Designing a Nanobody Against 4a-Hydroxytetrahydrobiopterin Dehydratase

A surface that mixes nonpolar and charged side chains makes two demands on a binder: it must cover the nonpolar groups closely, and it must supply partners for any polar groups that it shields from water. The largely helical site considered here, on 4a-hydroxytetrahydrobiopterin dehydratase from Paraperlucidibaca, is such a surface. The binder is a 114-residue nanobody with three antigen-binding loops, CDR1, CDR2 and CDR3. All structures and binding effects described below come from computation, not experiment.

Target sequence: MNTLWPQWQTRDDGLHIAMGFANFDAVQGFVTELMAWAQRNDHHPEVSFGYAQATVRWFSHDAGAITERDQRAARATQQLMTTWGATVS

Starting nanobody: QVQLVESGGGLVQVGGSLRLSCVVSGSIGDVYIMGWYRQAPGKRREMVADILDAELINYAGSVKGRFTISRDNAKKTSYLQMNNVKPEDTGVYYCRLSNGGLYWGQGTQVTVSS

Predicted structure:
Amino acid sequence: MNTLWPQWQTRDDGLHIAMGFANFDAVQGFVTELMAWAQRNDHHPEVSFGYAQATVRWFSHDAGAITERDQRAARATQQLMTTWGATVS
Amino acid sequence: QVQLVESGGGLVQVGGSLRLSCVVSGSIGDVYIMGWYRQAPGKRREMVADILDAELINYAGSVKGRFTISRDNAKKTSYLQMNNVKPEDTGVYYCRLSNGGLYWGQGTQVTVSS
């Protein structure tokens, strides 16, 4: 059982995390793999990214709340962040 | 230098079983994602399974319930157990690793015959 990092922010509209990267290749790798994960799991985040940063928000719109699907997705996001060398902001 | 070597491919009868292995050599750190992809002639390479950790595993819909991905972190090895194989499973199977870089194996042929 993996726990969520304390840097995840719980808000009314979901679980949020912000991150930085060394370069755009890392951003591209992270975002590409995150999108692929989302499609395989039929659960999709809101993602914002630039040259060396990204933010991710998970929310279950059908439930109008944060659910276990979002918690699982946040754990997957953490693994992808570590894989691509992201630094939490 | 990171290298991925697949093994275990070959000829298998419809309904049979086959186990693929992917051994990683070189320094990859402790956090990495492994997966299996396949490509049939005339088709795009498609994801079959990936494993971020023991609780974060994904399968293509076409293989759910028939294939199982696993990994042995001590051996830096990923396995794909293929059960109840179908003709549609024929193709070249590639191991993939992500660790801040993206690495592919050379591929191993799986041929499902009647």

Residues are numbered sequentially along each chain, not by an antibody convention. Each mutant is built on the current lead, the best design so far, and compared with it. The first lead is the starting nanobody, for which no reliable docking position is predicted.

1. In terms of binding the target, Asp53→Tyr in CDR2 is predicted to make the nanobody inferior to the current lead. A small carboxylate gives way to a large, neutral aromatic ring. Neither design can be placed reliably on the target, so no particular contact can be blamed.

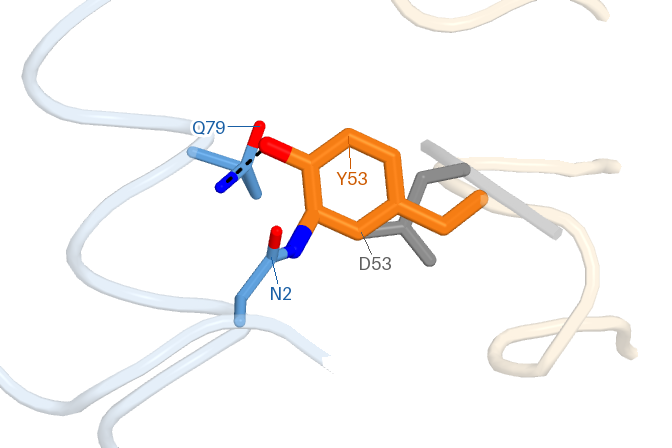
Asp53→Tyr near target Asn2 and Gln79, with the old side chain gray, the new one orange and target residues blue. Only one of the repeated predictions is pictured each time, with dashes for its possible hydrogen bonds; the description keeps to bonds found in a majority of the models.

2. Judged against the current lead, Asp53→Tyr + Gly101→Asn confers diminished predicted binding. The second change adds an amide side chain to CDR3 and restricts its backbone. The placement remains uncertain, and since Tyr53 fares poorly by itself, the result says little about Asn101.

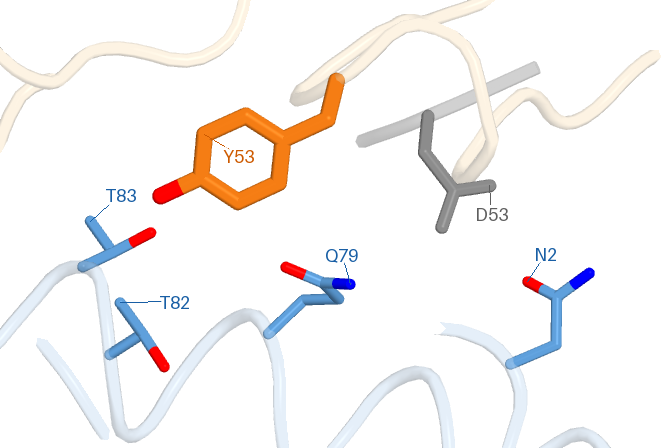
Asp53→Tyr in the double mutant, with target Asn2, Gln79, Thr82 and Thr83.

3. With Glu55→Asp + Asn99→Pro, predicted binding worsens. The first change shortens an acidic side chain in CDR2, while the second stiffens CDR3 and removes a backbone hydrogen-bond donor. No dependable interface appears, and the two effects cannot be separated.

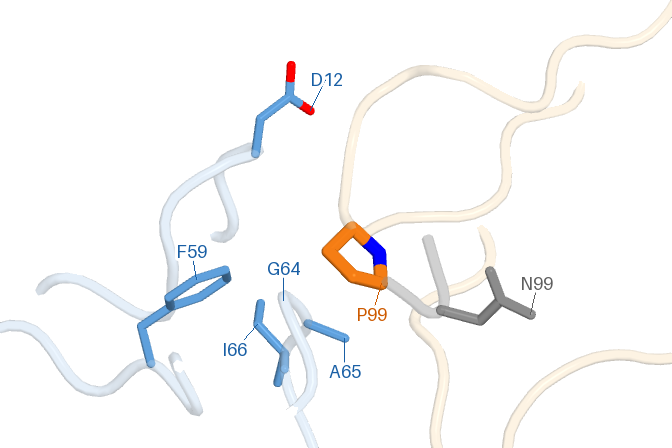
Asn99→Pro, with the old binder laid onto the new pose, near target Asp12, Phe59, Gly64, Ala65 and Ile66.

4. Leu52→Lys is expected to make the nanobody a poorer binder than the current lead. It puts a flexible, positively charged chain in place of a nonpolar one in CDR2. Lysine is generally costly to bury, but without a credible complex that explanation is conjecture.

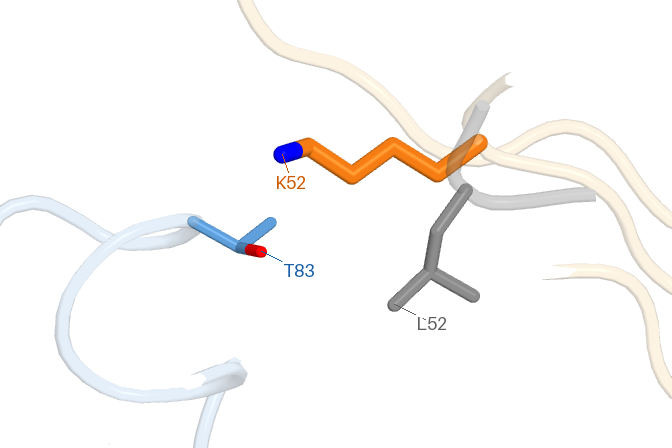
Leu52→Lys, with the old binder laid onto the new pose, near target Thr83.

5. Relative to the current lead, Ile57→Pro lowers predicted binding. Proline cannot donate a backbone hydrogen bond and may distort this end of CDR2. The docking is unresolved both before and after the change.

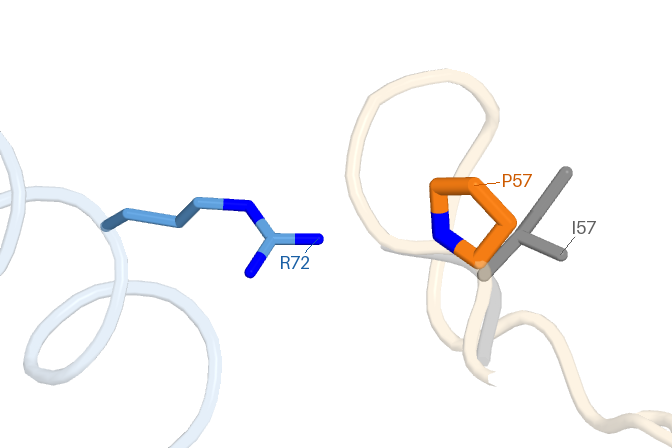
Ile57→Pro beside target Arg72.

6. For Gly101→Arg, the computed consequence is weaker binding. CDR3 gains a long cationic side chain and loses some backbone freedom. The mutant finds no settled position on the target, leaving the cause unknown.

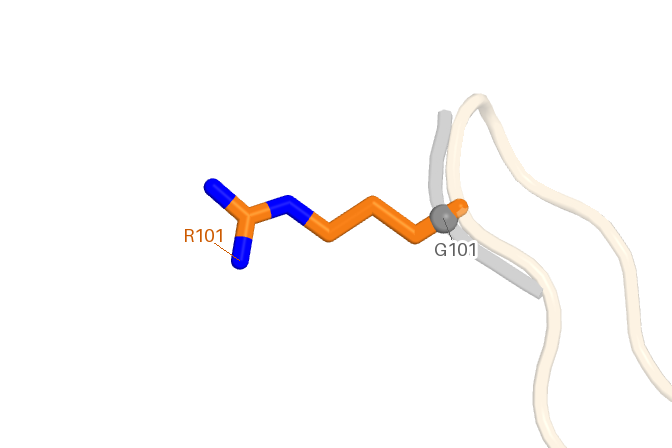
Gly101→Arg, with the old binder laid onto the new pose and no target residue close enough to draw.

7. Asp53→Gln is predicted to leave the nanobody inferior to the current lead. Glutamine keeps this CDR2 position polar, but it is longer and uncharged. Like tyrosine, it yields no trustworthy contacts to interpret.

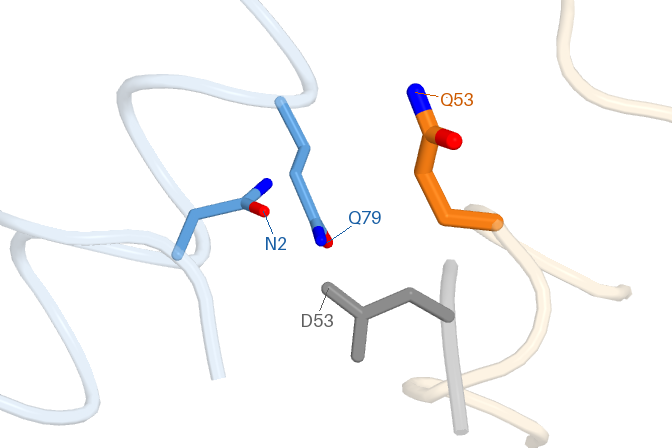
Asp53→Gln near target Asn2 and Gln79.

8. Set against the current lead, Leu56→Ile gives diminished binding in the model. The change preserves size and nonpolar character, moving only the side-chain branch closer to the CDR2 backbone. The complex is still too uncertain to show why that matters, and the starting nanobody remains the lead.

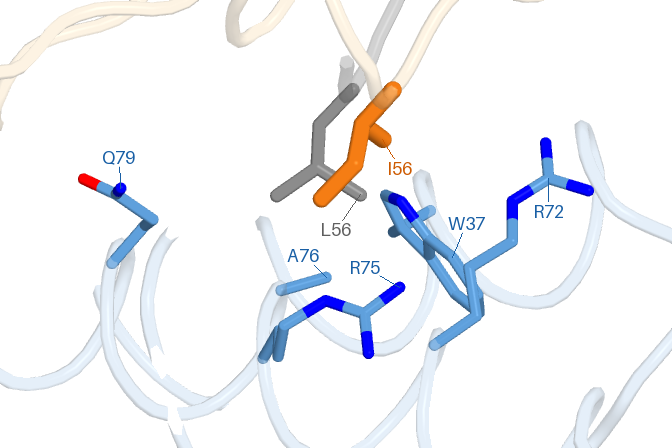
Leu56→Ile with target Trp37, Arg72, Arg75, Ala76 and Gln79.

9. With Gly100→Arg in CDR3, predicted binding improves. The nanobody now takes up a defined position, in which the backbone of Arg100 forms a hydrogen bond with the backbone of target Thr83. In CDR2, Leu52 rests against target Trp37 and Ala76, and Leu56 against target Arg72, Arg75 and Ala76.

The bond at position 100 uses main-chain atoms, so it does not itself explain the benefit of arginine. The new side chain may favor a loop shape that presents those atoms to the target. This mutant becomes the current lead.

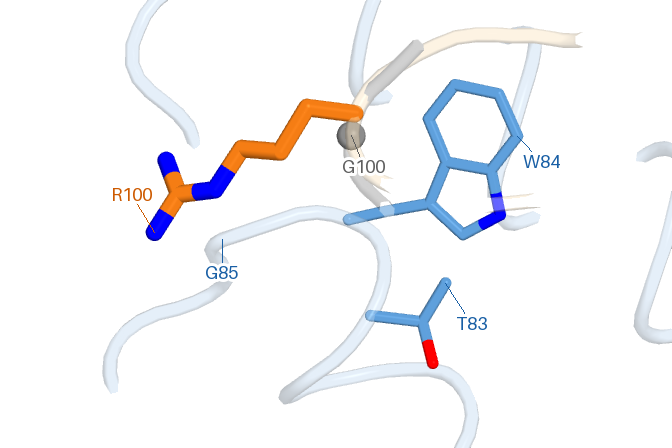
Gly100→Arg beside target Thr83, Trp84 and Gly85.

10. In terms of binding the target, Leu56→Phe is predicted to make the nanobody far inferior to the current lead. Leucine lies against target Arg72, Arg75 and Ala76, but with phenylalanine in its place the whole complex loses its definition. One possibility is that the larger, more rigid ring cannot be accommodated with the rest of CDR2 as it stands. The change is dropped.

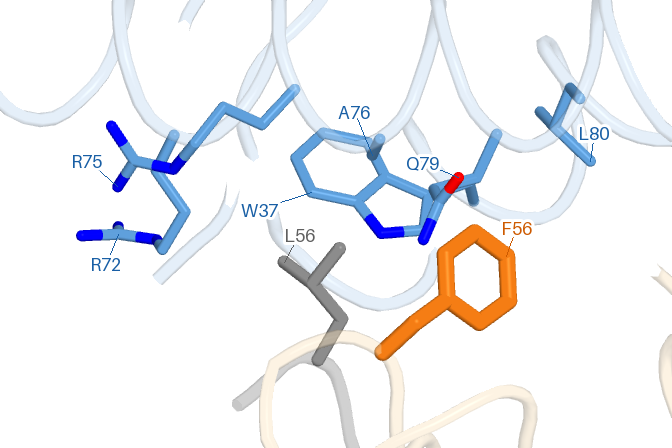
Leu56→Phe with target Trp37, Arg72, Arg75, Ala76, Gln79 and Leu80.

11. Judged against the current lead, Leu52→Phe + Leu56→Phe confers improved predicted binding. Where Leu52 touched target Trp37 and Ala76, Phe52 meets Trp37, Gln79 and Leu80. Phe56 keeps the contacts that leucine made with target Arg72, Arg75 and Ala76, and also reaches Trp37. Elsewhere, nanobody Glu55 gains a salt bridge to target Arg75, while Ile33 in CDR1 loses contact with target Leu80.

Aromatic rings suit a patch made of tryptophan, small aliphatic groups and the hydrocarbon stems of arginines, and the two rings probably fit it as a unit. Comparison with mutant 10 shows that the effect of Phe56 depends on the residue at position 52, although Phe52 is not tested alone. Both changes pass into the new lead.

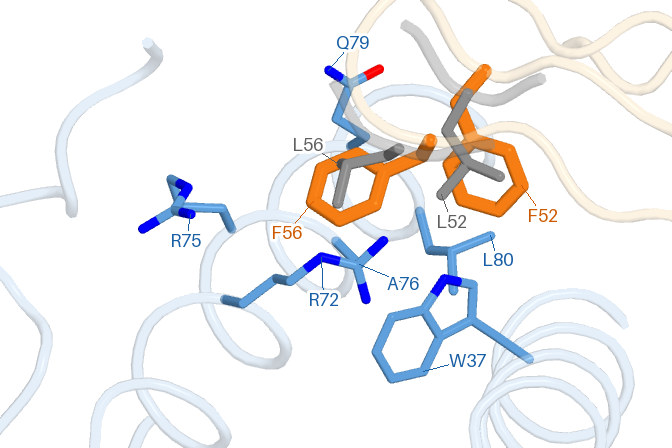
Leu52→Phe + Leu56→Phe with target Trp37, Arg72, Arg75, Ala76, Gln79 and Leu80.

12. With Asp53→Ser, predicted binding holds about level. The serine forms a hydrogen bond to target Gln79, as the aspartate does. A neutral amide does not need a charged partner, which suggests that a small polar group is sufficient at this CDR2 position. With no clear gain, the lead keeps Asp53.

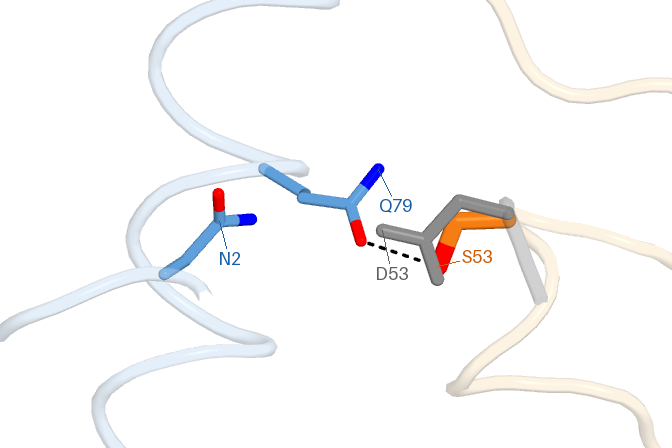
Asp53→Ser near target Asn2 and Gln79.

13. Asn99→Asp is expected to make the nanobody superior to the current lead. Both residues only graze target Thr83 from CDR3, and the new contact arises elsewhere, between Val31 in CDR1 and target Gln79. The contacts at position 99 therefore do not explain the gain. The added negative charge may steady the loop or complement an arginine-rich site from a distance. Asp99 is carried forward.

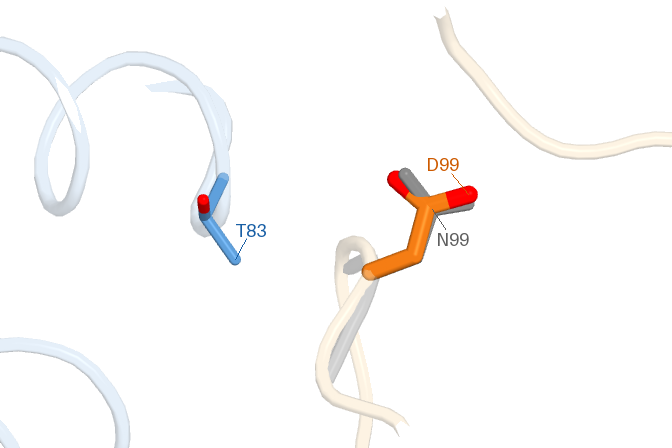
Asn99→Asp beside target Thr83.

14. Compared with the current lead, Arg100→Leu confers greatly diminished binding in the model. The complex, with its backbone hydrogen bond to target Thr83, is no longer reliably predicted. Leucine has the same main-chain groups as arginine, yet like glycine it fails to support a defined interface. The length or charge of arginine thus seems to matter, although the contacts do not reveal how. Arg100 stays.

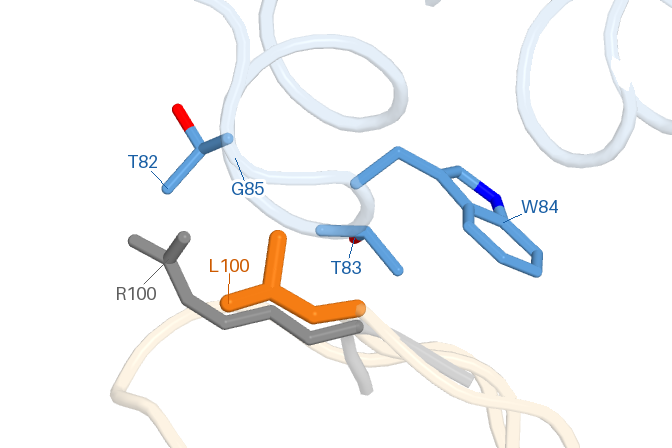
Arg100→Leu, with the mutant laid onto the earlier design's pose, near target Thr82, Thr83, Trp84 and Gly85.

15. With Glu55→Lys in CDR2, predicted binding worsens sharply. Glutamate forms a salt bridge with target Arg75, whereas the lysine mutant has no dependable placement. Reversing the charge probably turns attraction into repulsion, in a region that also contains target Arg72. The lead keeps Glu55.

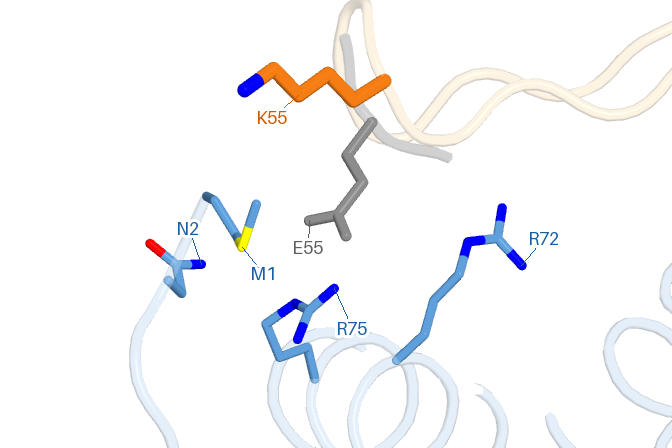
Glu55→Lys, with the mutant laid onto the earlier design's pose, near target Met1, Asn2, Arg72 and Arg75.

16. Asn58→Lys + Arg100→Leu is predicted to make the nanobody a much poorer binder than the current lead. In the lead, Asn58 of CDR2 lies against target Arg40 and forms a hydrogen bond with target Asn41, while Arg100 bonds to the Thr83 backbone. The mutant cannot be docked with any assurance. Lysine beside Arg40 could be repelled, but Leu100 alone is enough to cause a large loss, so Lys58 cannot be judged. Neither change is kept.

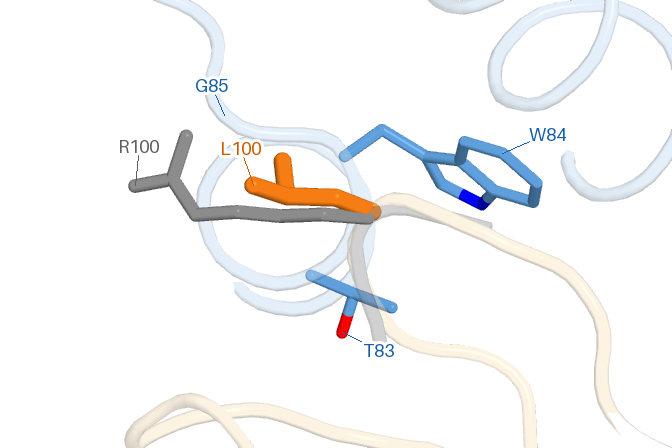
Arg100→Leu in the double mutant, laid onto the earlier design's pose, near target Thr83, Trp84 and Gly85.

17. Judged against the current lead, Asp53→His + Phe56→Val confers far weaker predicted binding. Phe56 spreads across target Trp37, Arg72, Arg75, Ala76 and Gln79, but the smaller valine only brushes Trp37 and Gln79. Position 53 still forms a hydrogen bond to Gln79, now involving the backbone. Nanobody Ala54 gains a contact with target Met1 and its own backbone hydrogen bond to Gln79, while the Glu55 salt bridge to Arg75 and the Val31 contact with Gln79 disappear.

The new contacts appear to be poor compensation for the lost packing and ion pair. Because the two changes come together, the loss cannot be assigned to either, and the lead is unchanged.

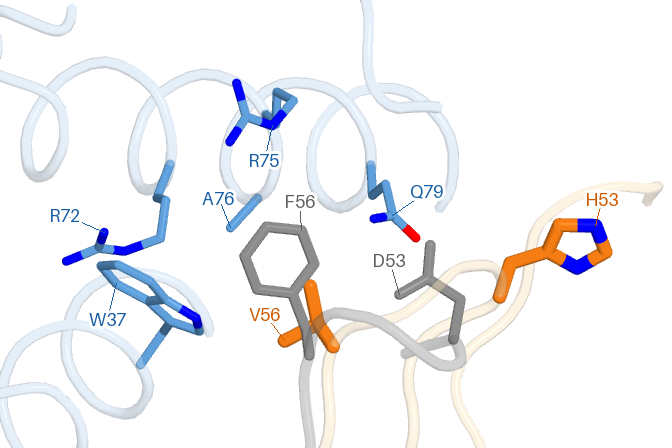
Asp53→His + Phe56→Val with target Trp37, Arg72, Arg75, Ala76 and Gln79.

18. For Ile33→Val + Phe52→Leu, the computed consequence is a steep fall in binding. In the lead, Ile33 of CDR1 touches target Thr83, and Phe52 of CDR2 covers target Trp37, Gln79 and Leu80. With both side chains made smaller, no convincing complex remains. The mutant recreates the pairing of Leu52 with Phe56 seen in mutant 10, which supports the idea that the rings work together, though Val33 may also contribute. Both changes are discarded.

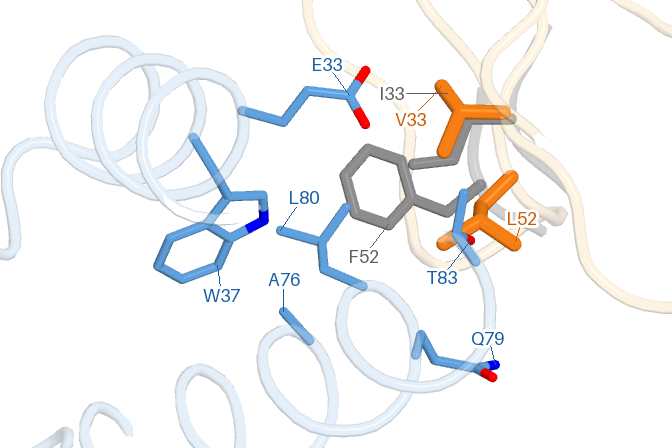
Ile33→Val + Phe52→Leu with target Glu33, Trp37, Ala76, Gln79, Leu80 and Thr83.

19. In terms of binding the target, Ser98→Thr is predicted to put the nanobody on par with the current lead. Serine in CDR3 forms a hydrogen bond with target Glu33, whereas threonine, with its extra methyl group, rests against target Trp84 instead. Nanobody Val31 also loses contact with target Gln79. The gain and the losses seem roughly to cancel, and Ser98 is retained.

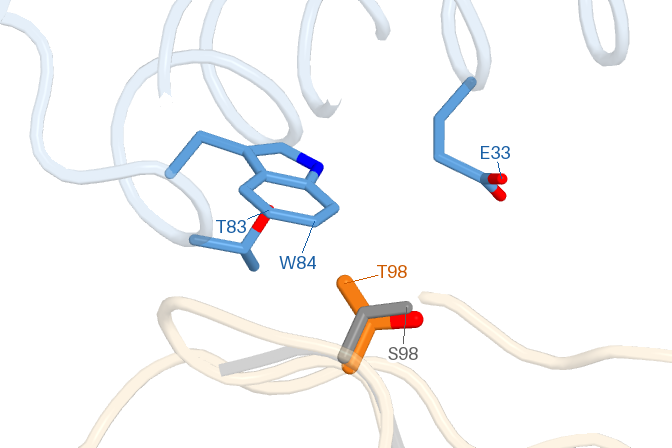
Ser98→Thr with target Glu33, Thr83 and Trp84.

The best design overall is mutant 13, which carries Leu52→Phe + Leu56→Phe + Asn99→Asp + Gly100→Arg. It is predicted to bind far better than the starting nanobody, although confidence in its modelled interface is only moderate.

Final nanobody: QVQLVESGGGLVQVGGSLRLSCVVSGSIGDVYIMGWYRQAPGKRREMVADIFDAEFINYAGSVKGRFTISRDNAKKTSYLQMNNVKPEDTGVYYCRLSDRGLYWGQGTQVTVSS

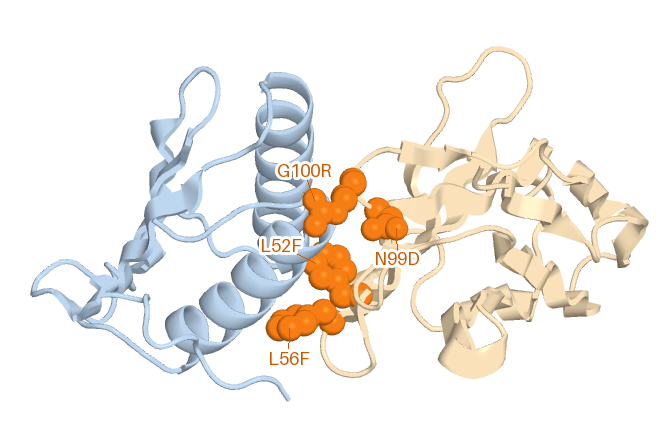
The final complex, with the target pale blue, the nanobody pale orange and the side chains that differ from the start shown as orange spheres.

The predictions favor a binder that covers the helical patch around target Trp37, Ala76 and Leu80 with a pair of aromatic rings, Phe52 and Phe56. Around that core, they favor an acidic residue at nanobody position 55 to pair with target Arg75, and a small polar residue, aspartate or serine, at position 53 to bond with target Gln79. In CDR3 they favor aspartate at position 99 and arginine at position 100, whose backbone bonds to target Thr83. Position 98 accepts either serine or threonine.

Other nanobody residues complete the modelled interface, though none is tested by a change of its own. Val31 touches target Gln79 and Thr82, Ile33 touches Thr83, and Leu102 lies against Trp84. Framework Met47 and Asn58 both meet target Arg40, with Asn58 also bonding to Asn41, and Arg96 forms a salt bridge with target Glu33.

The predictions disfavor a positive charge at position 55, glycine or leucine at position 100, and Phe56 with only leucine at position 52. The combinations that shrink either aromatic ring also fare badly, so positions 52 and 56 are best designed together.